A phenylalanine on a helix of the target, a flavodoxin-like domain-containing protein from Bacillaceae, lies at the heart of the site addressed by an 86-residue minibinder.

Target sequence: MSCNGIRAGIVYASITGNTRELAEIIADGFRKHKIEPAFCHAGSFPAWQLGELDLLAVVTYTWGNGEIPSEMKPVYEAIASQAPKQLITGAAGSGDSFYPAYCGAVDKFRDLLFVHTQLAVTLKVELMPQESDRERCQRFTDILVNRCLASAAT

Starting binder sequence: GSSSLKKYSAELLKLAEELEKVYKSDDVGDAEKFEELRKEADKVKEKMFKSAKSSEVIKMLKKLLADAPESRRPIIYRIYYAAKKQ

That phenylalanine, F114, meets binder helices 1 and 4, while helix 2 reaches across to the target's L119, V121 and R147. Residues numbered above 100 here belong to the target, and the rest to the binder. All structures and binding outcomes are computed predictions, not measurements. Each mutant is made from and compared with the template, the best design so far.

## Mutant 1: R38->N

The predicted effect of R38->N on binding is neutral. On helix 2, asparagine keeps the hydrogen bond to Q118 but gives up arginine's packing there. A positive charge near R147 disappears, as does A31's backbone hydrogen bond to R147, so gains and losses may cancel. The template keeps R38.

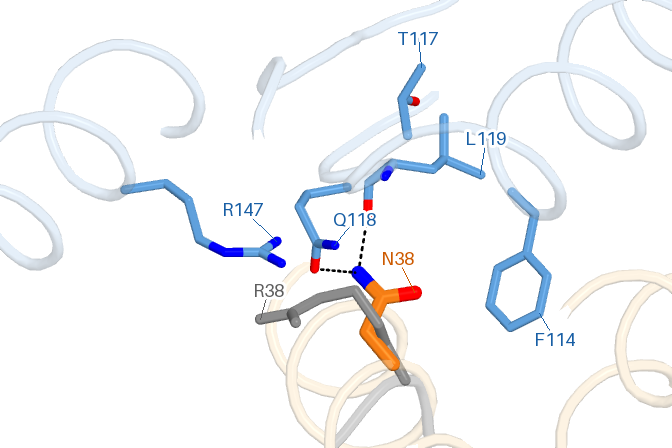
R38->N, with the old side chain in gray, the new one in orange, and target residues including Q118 and R147 in blue. The close-ups each come from a single predicted structure, whose polar contacts are dashed; the text counts only contacts that most of the models share.

## Mutant 2: V28->G

V28->G leaves predicted binding essentially unchanged and is not retained. Valine on helix 2 rests against V121 and L123, whereas glycine only grazes that strand. A31 shifts from I143 and R147 to A120, and E35 loses its packing against R147. A new hydrogen bond from R38 to the L119 backbone may help compensate.

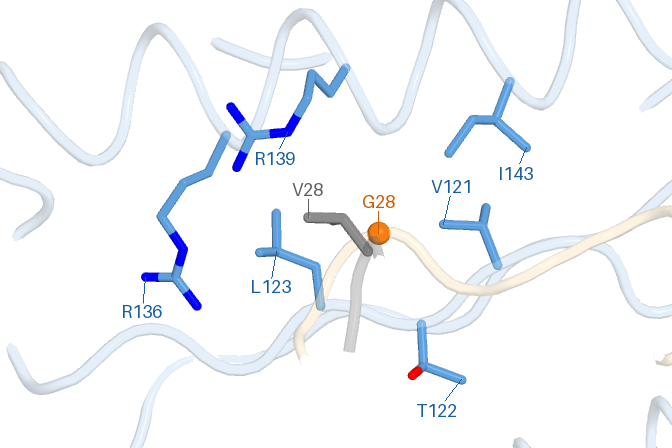
V28->G beside target residues V121, T122 and L123.

## Mutant 3: P74->E

Modelled binding after P74->E is sharply reduced. Proline on helix 4 sits against D111, and the mutant cannot be placed reliably on the target. Repulsion between the new glutamate and that aspartate is a plausible cause, as is losing proline's rigidity.

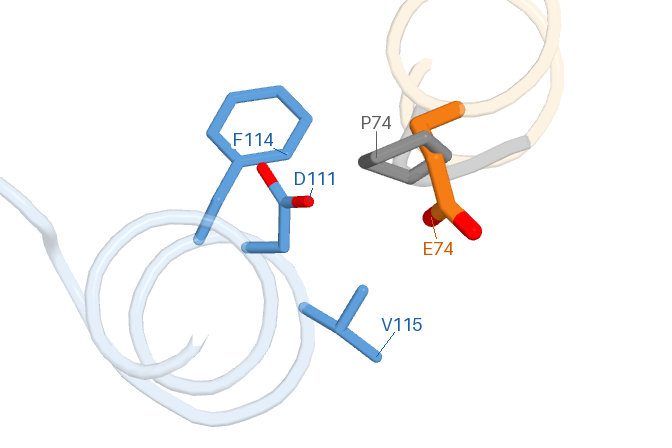
P74->E near target residues D111, F114 and V115.

## Mutant 4: R78->P

R78->P makes predicted binding much weaker. Arginine lies against F114 and V115 and hydrogen-bonds to the backbone of F114 and T117. The mutant yields no dependable bound arrangement, probably because proline cannot donate those bonds and also distorts helix 4.

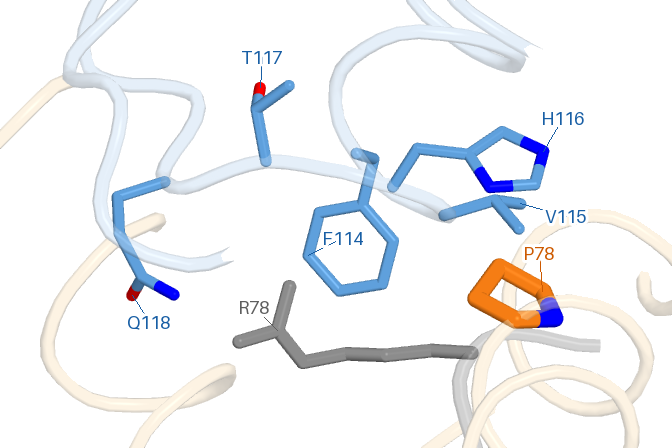
R78->P laid onto the earlier design's pose, with target residues F114 through Q118.

## Mutant 5: F34->L

The computed outcome of F34->L for target engagement is an improvement. Phenylalanine on helix 2 contacts L119, while leucine also reaches F114 and A120. The branched side chain appears to fit this hydrophobic patch better, outweighing the loss of A31's backbone hydrogen bond to R147. This mutant becomes the template.

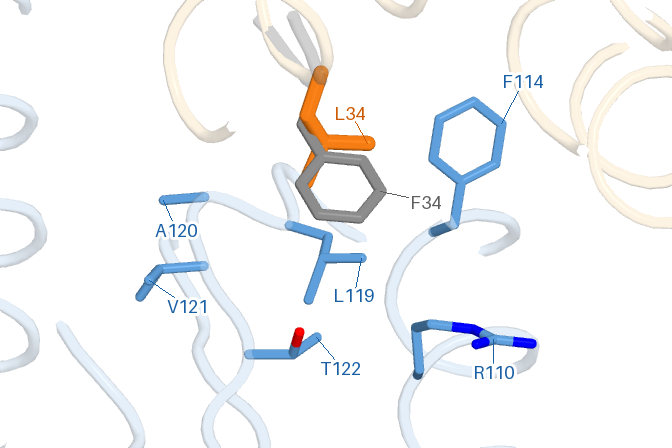
F34->L among target residues F114, L119 and A120.

## Mutant 6: E35->A

Set against the new template, the E35->A mutant shows inferior predicted binding. Glutamate on helix 2 lies along R147 and forms a salt bridge with it, whereas alanine hardly reaches it. The missing charge pair likely explains the loss, and E35 stays.

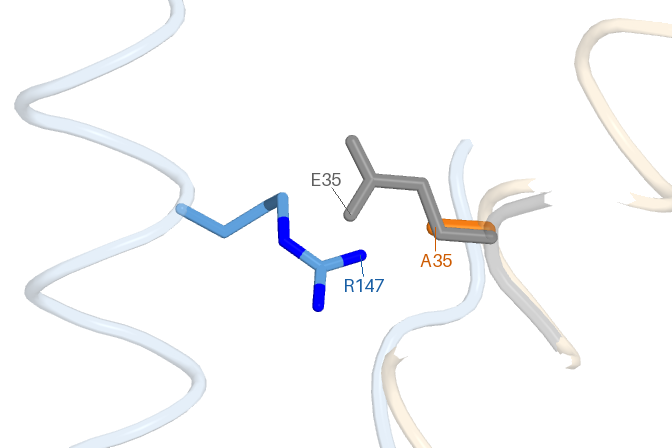
E35->A opposite target residue R147.

## Mutant 7: Y77->F

The modelled effect of Y77->F on binding is neutral. Either ring on helix 4 contacts V115, suggesting that the hydroxyl is dispensable. Elsewhere, D27 gains contacts along T122 to K124, while D26 loses its packing with K124 and V28 with R139. The template is unchanged.

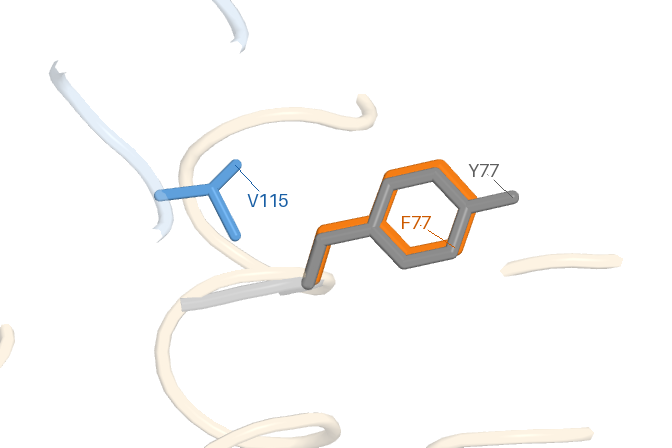
Y77->F next to target residue V115.

## Mutant 8: P74->E

P74->E, now on the template carrying L34, greatly weakens predicted binding. Proline's contact with D111 again gives way to a complex that cannot be modelled with confidence. The leucine on helix 2 apparently cannot offset the substitution, and P74 stays.

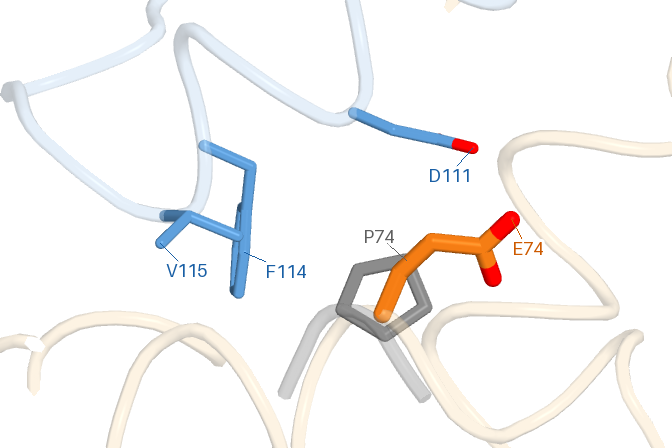
P74->E superposed on the earlier design's pose, with target residues D111, F114 and V115.

## Mutant 9: Y77->Q

Binding after Y77->Q is expected to be about the same. Glutamine maintains tyrosine's contact with V115, so an aromatic ring seems unnecessary. In the binder's loop, D27 picks up L123 and the K124 backbone as D26 stops packing against K124. The mutation is not adopted.

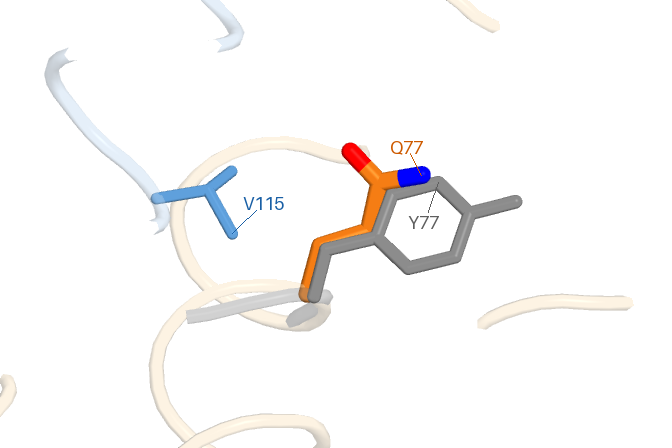
Y77->Q beside target residue V115.

## Mutant 10: L19->V

L19->V makes computed binding far weaker. Leucine on helix 1 presses against F114, which the shorter valine scarcely reaches. The D26 contact with K124 and the A31 contact with I143 also go, although Y23 gains L119. Hydrophobicity alone seems insufficient without leucine's reach, and valine's lower helix propensity may add to the cost.

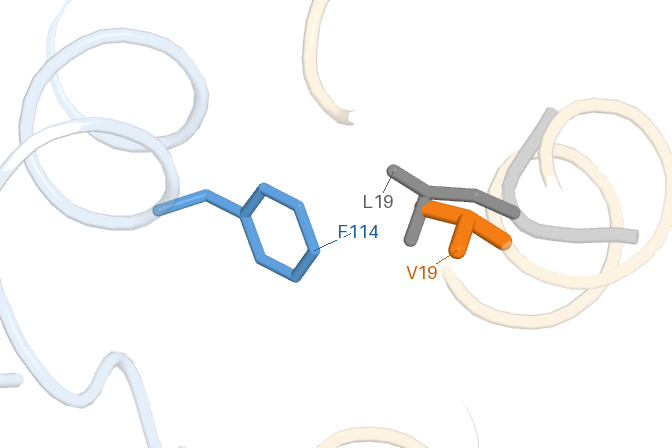
L19->V facing target residue F114.

## Mutant 11: Y77->E

Y77->E brings no appreciable change in predicted engagement of the target. Glutamate touches V115 as tyrosine does, presumably through its methylene groups. Even a charge thus appears acceptable here, though the template retains Y77.

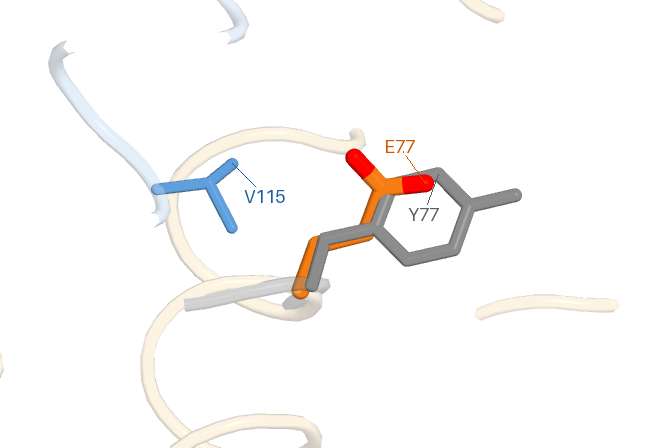
Y77->E alongside target residue V115.

## Mutant 12: R78->K

Compared with the template, the R78->K mutant is inferior in modelled binding. Lysine preserves both the packing against F114 and V115 and the hydrogen bonds to the F114 and T117 backbone, so its own contacts do not explain the decline. R38 does lose contact with F114, which may contribute.

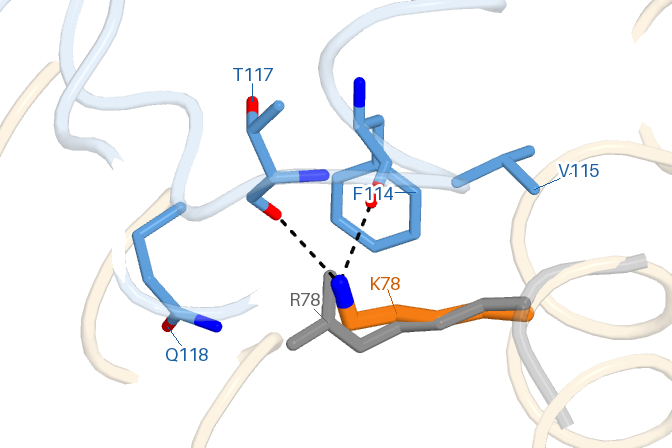
R78->K with target residues F114, V115, T117 and Q118.

## Mutant 13: Y81->K

The predicted effect of Y81->K is unfavorable for binding. Tyrosine on helix 4 covers V115 and H116, while lysine only brushes them. A broad ring probably suits this surface better than a flexible, charged chain, and Y81 is kept.

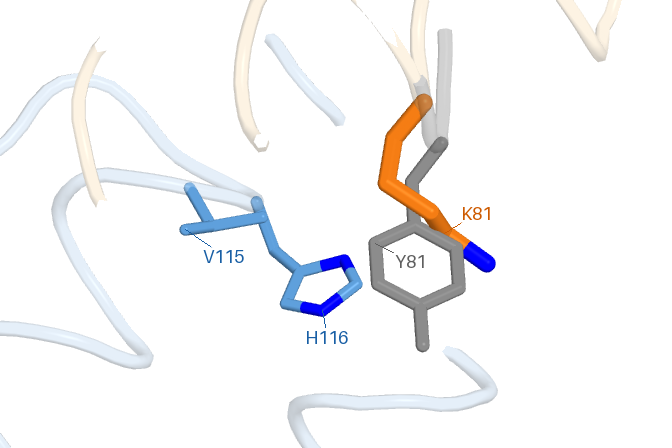
Y81->K near target residues V115 and H116.

## Mutant 14: Y23->F

Y23->F strengthens predicted binding to the target. Tyrosine on helix 1 leans on R110. Phenylalanine keeps that contact, adds a hydrogen bond from its own backbone to R110, and extends to F114 and L119. Removing the hydroxyl plausibly lets the ring settle into the nonpolar patch that L34 also occupies. This mutant becomes the template.

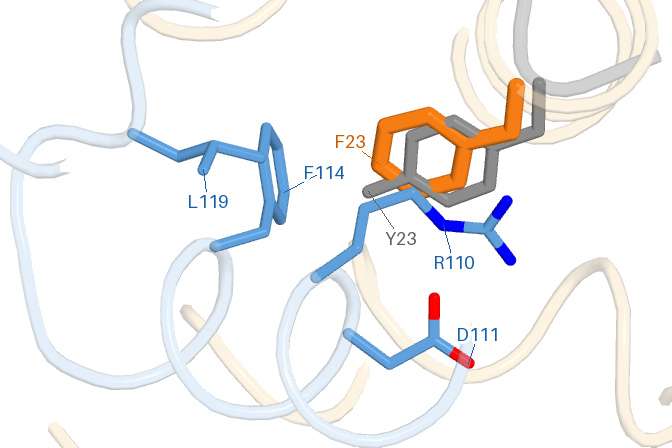
Y23->F among target residues R110, F114 and L119.

## Mutant 15: V28->L

Computed binding after V28->L is roughly unchanged. Valine contacts V121, L123 and R139, whereas leucine leaves the strand and lies against the helical R136 and R139. The exchange appears even, and V28 stays.

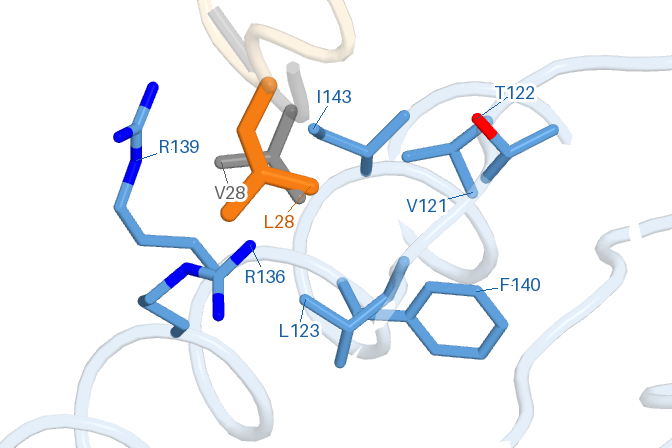
V28->L with target residues V121, L123, R136 and R139.

## Mutant 16: D30->N

D30->N makes no clear difference to predicted binding. Neither aspartate nor asparagine at this helix 2 position holds a lasting contact with the target, which probably explains why the charge matters little. The mutation is not carried forward.

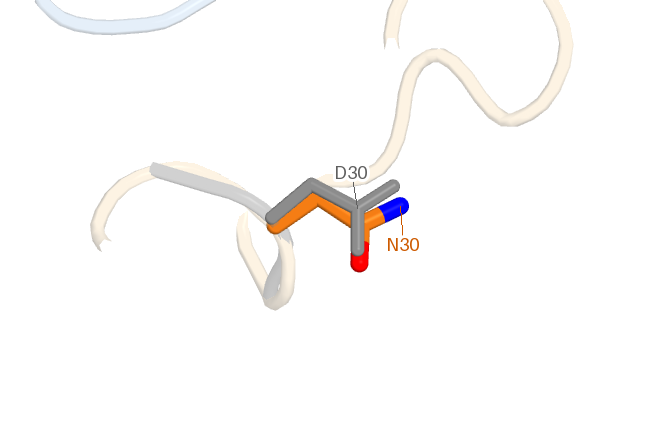
D30->N, with no target residue close enough to be drawn.

## Mutant 17: R78->A

The modelled outcome of R78->A for target engagement is a loss. Alanine still touches F114 but lacks arginine's contact with V115 and its hydrogen bonds to the target backbone. Because lysine keeps those interactions and also falls short, arginine's particular shape or guanidinium group may matter as well.

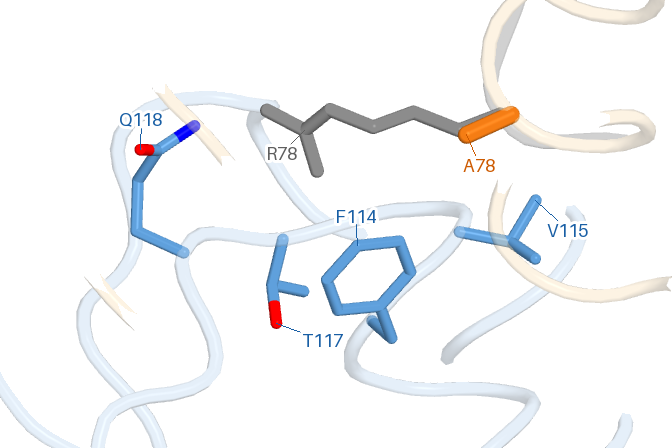
R78->A beside target residues F114, V115 and T117.

## Final design and target preferences

The best design is Y23->F + F34->L, whose predicted binding is far better than that of the starting binder and whose interface is modelled with confidence.

Final binder sequence: GSSSLKKYSAELLKLAEELEKVFKSDDVGDAEKLEELRKEADKVKEKMFKSAKSSEVIKMLKKLLADAPESRRPIIYRIYYAAKKQ

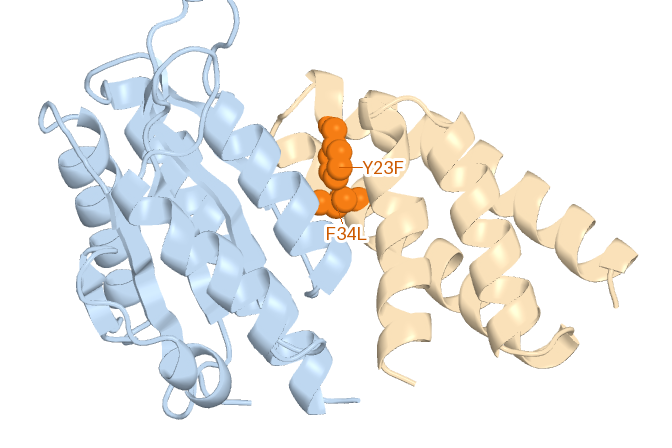
The final complex, with the target in pale blue, the binder in pale orange, and the side chains that differ from the start as orange spheres.

The predictions favor a binder that surrounds the target's F114 and L119 with well-fitted nonpolar side chains: leucine at 19, phenylalanine at 23 and leucine at 34, alongside the untested I75. Around this core, they favor proline at 74 against D111, arginine at 78 bonding to the backbone of F114 and T117, tyrosine at 81 over V115 and H116, and glutamate at 35 paired with R147.

Binder positions 28, 30, 38 and 77 tolerate the substitutions tried, without predicted gain. The models argue most strongly against valine at 19, glutamate at 74 and proline at 78, and also against lysine or alanine at 78, lysine at 81 and alanine at 35.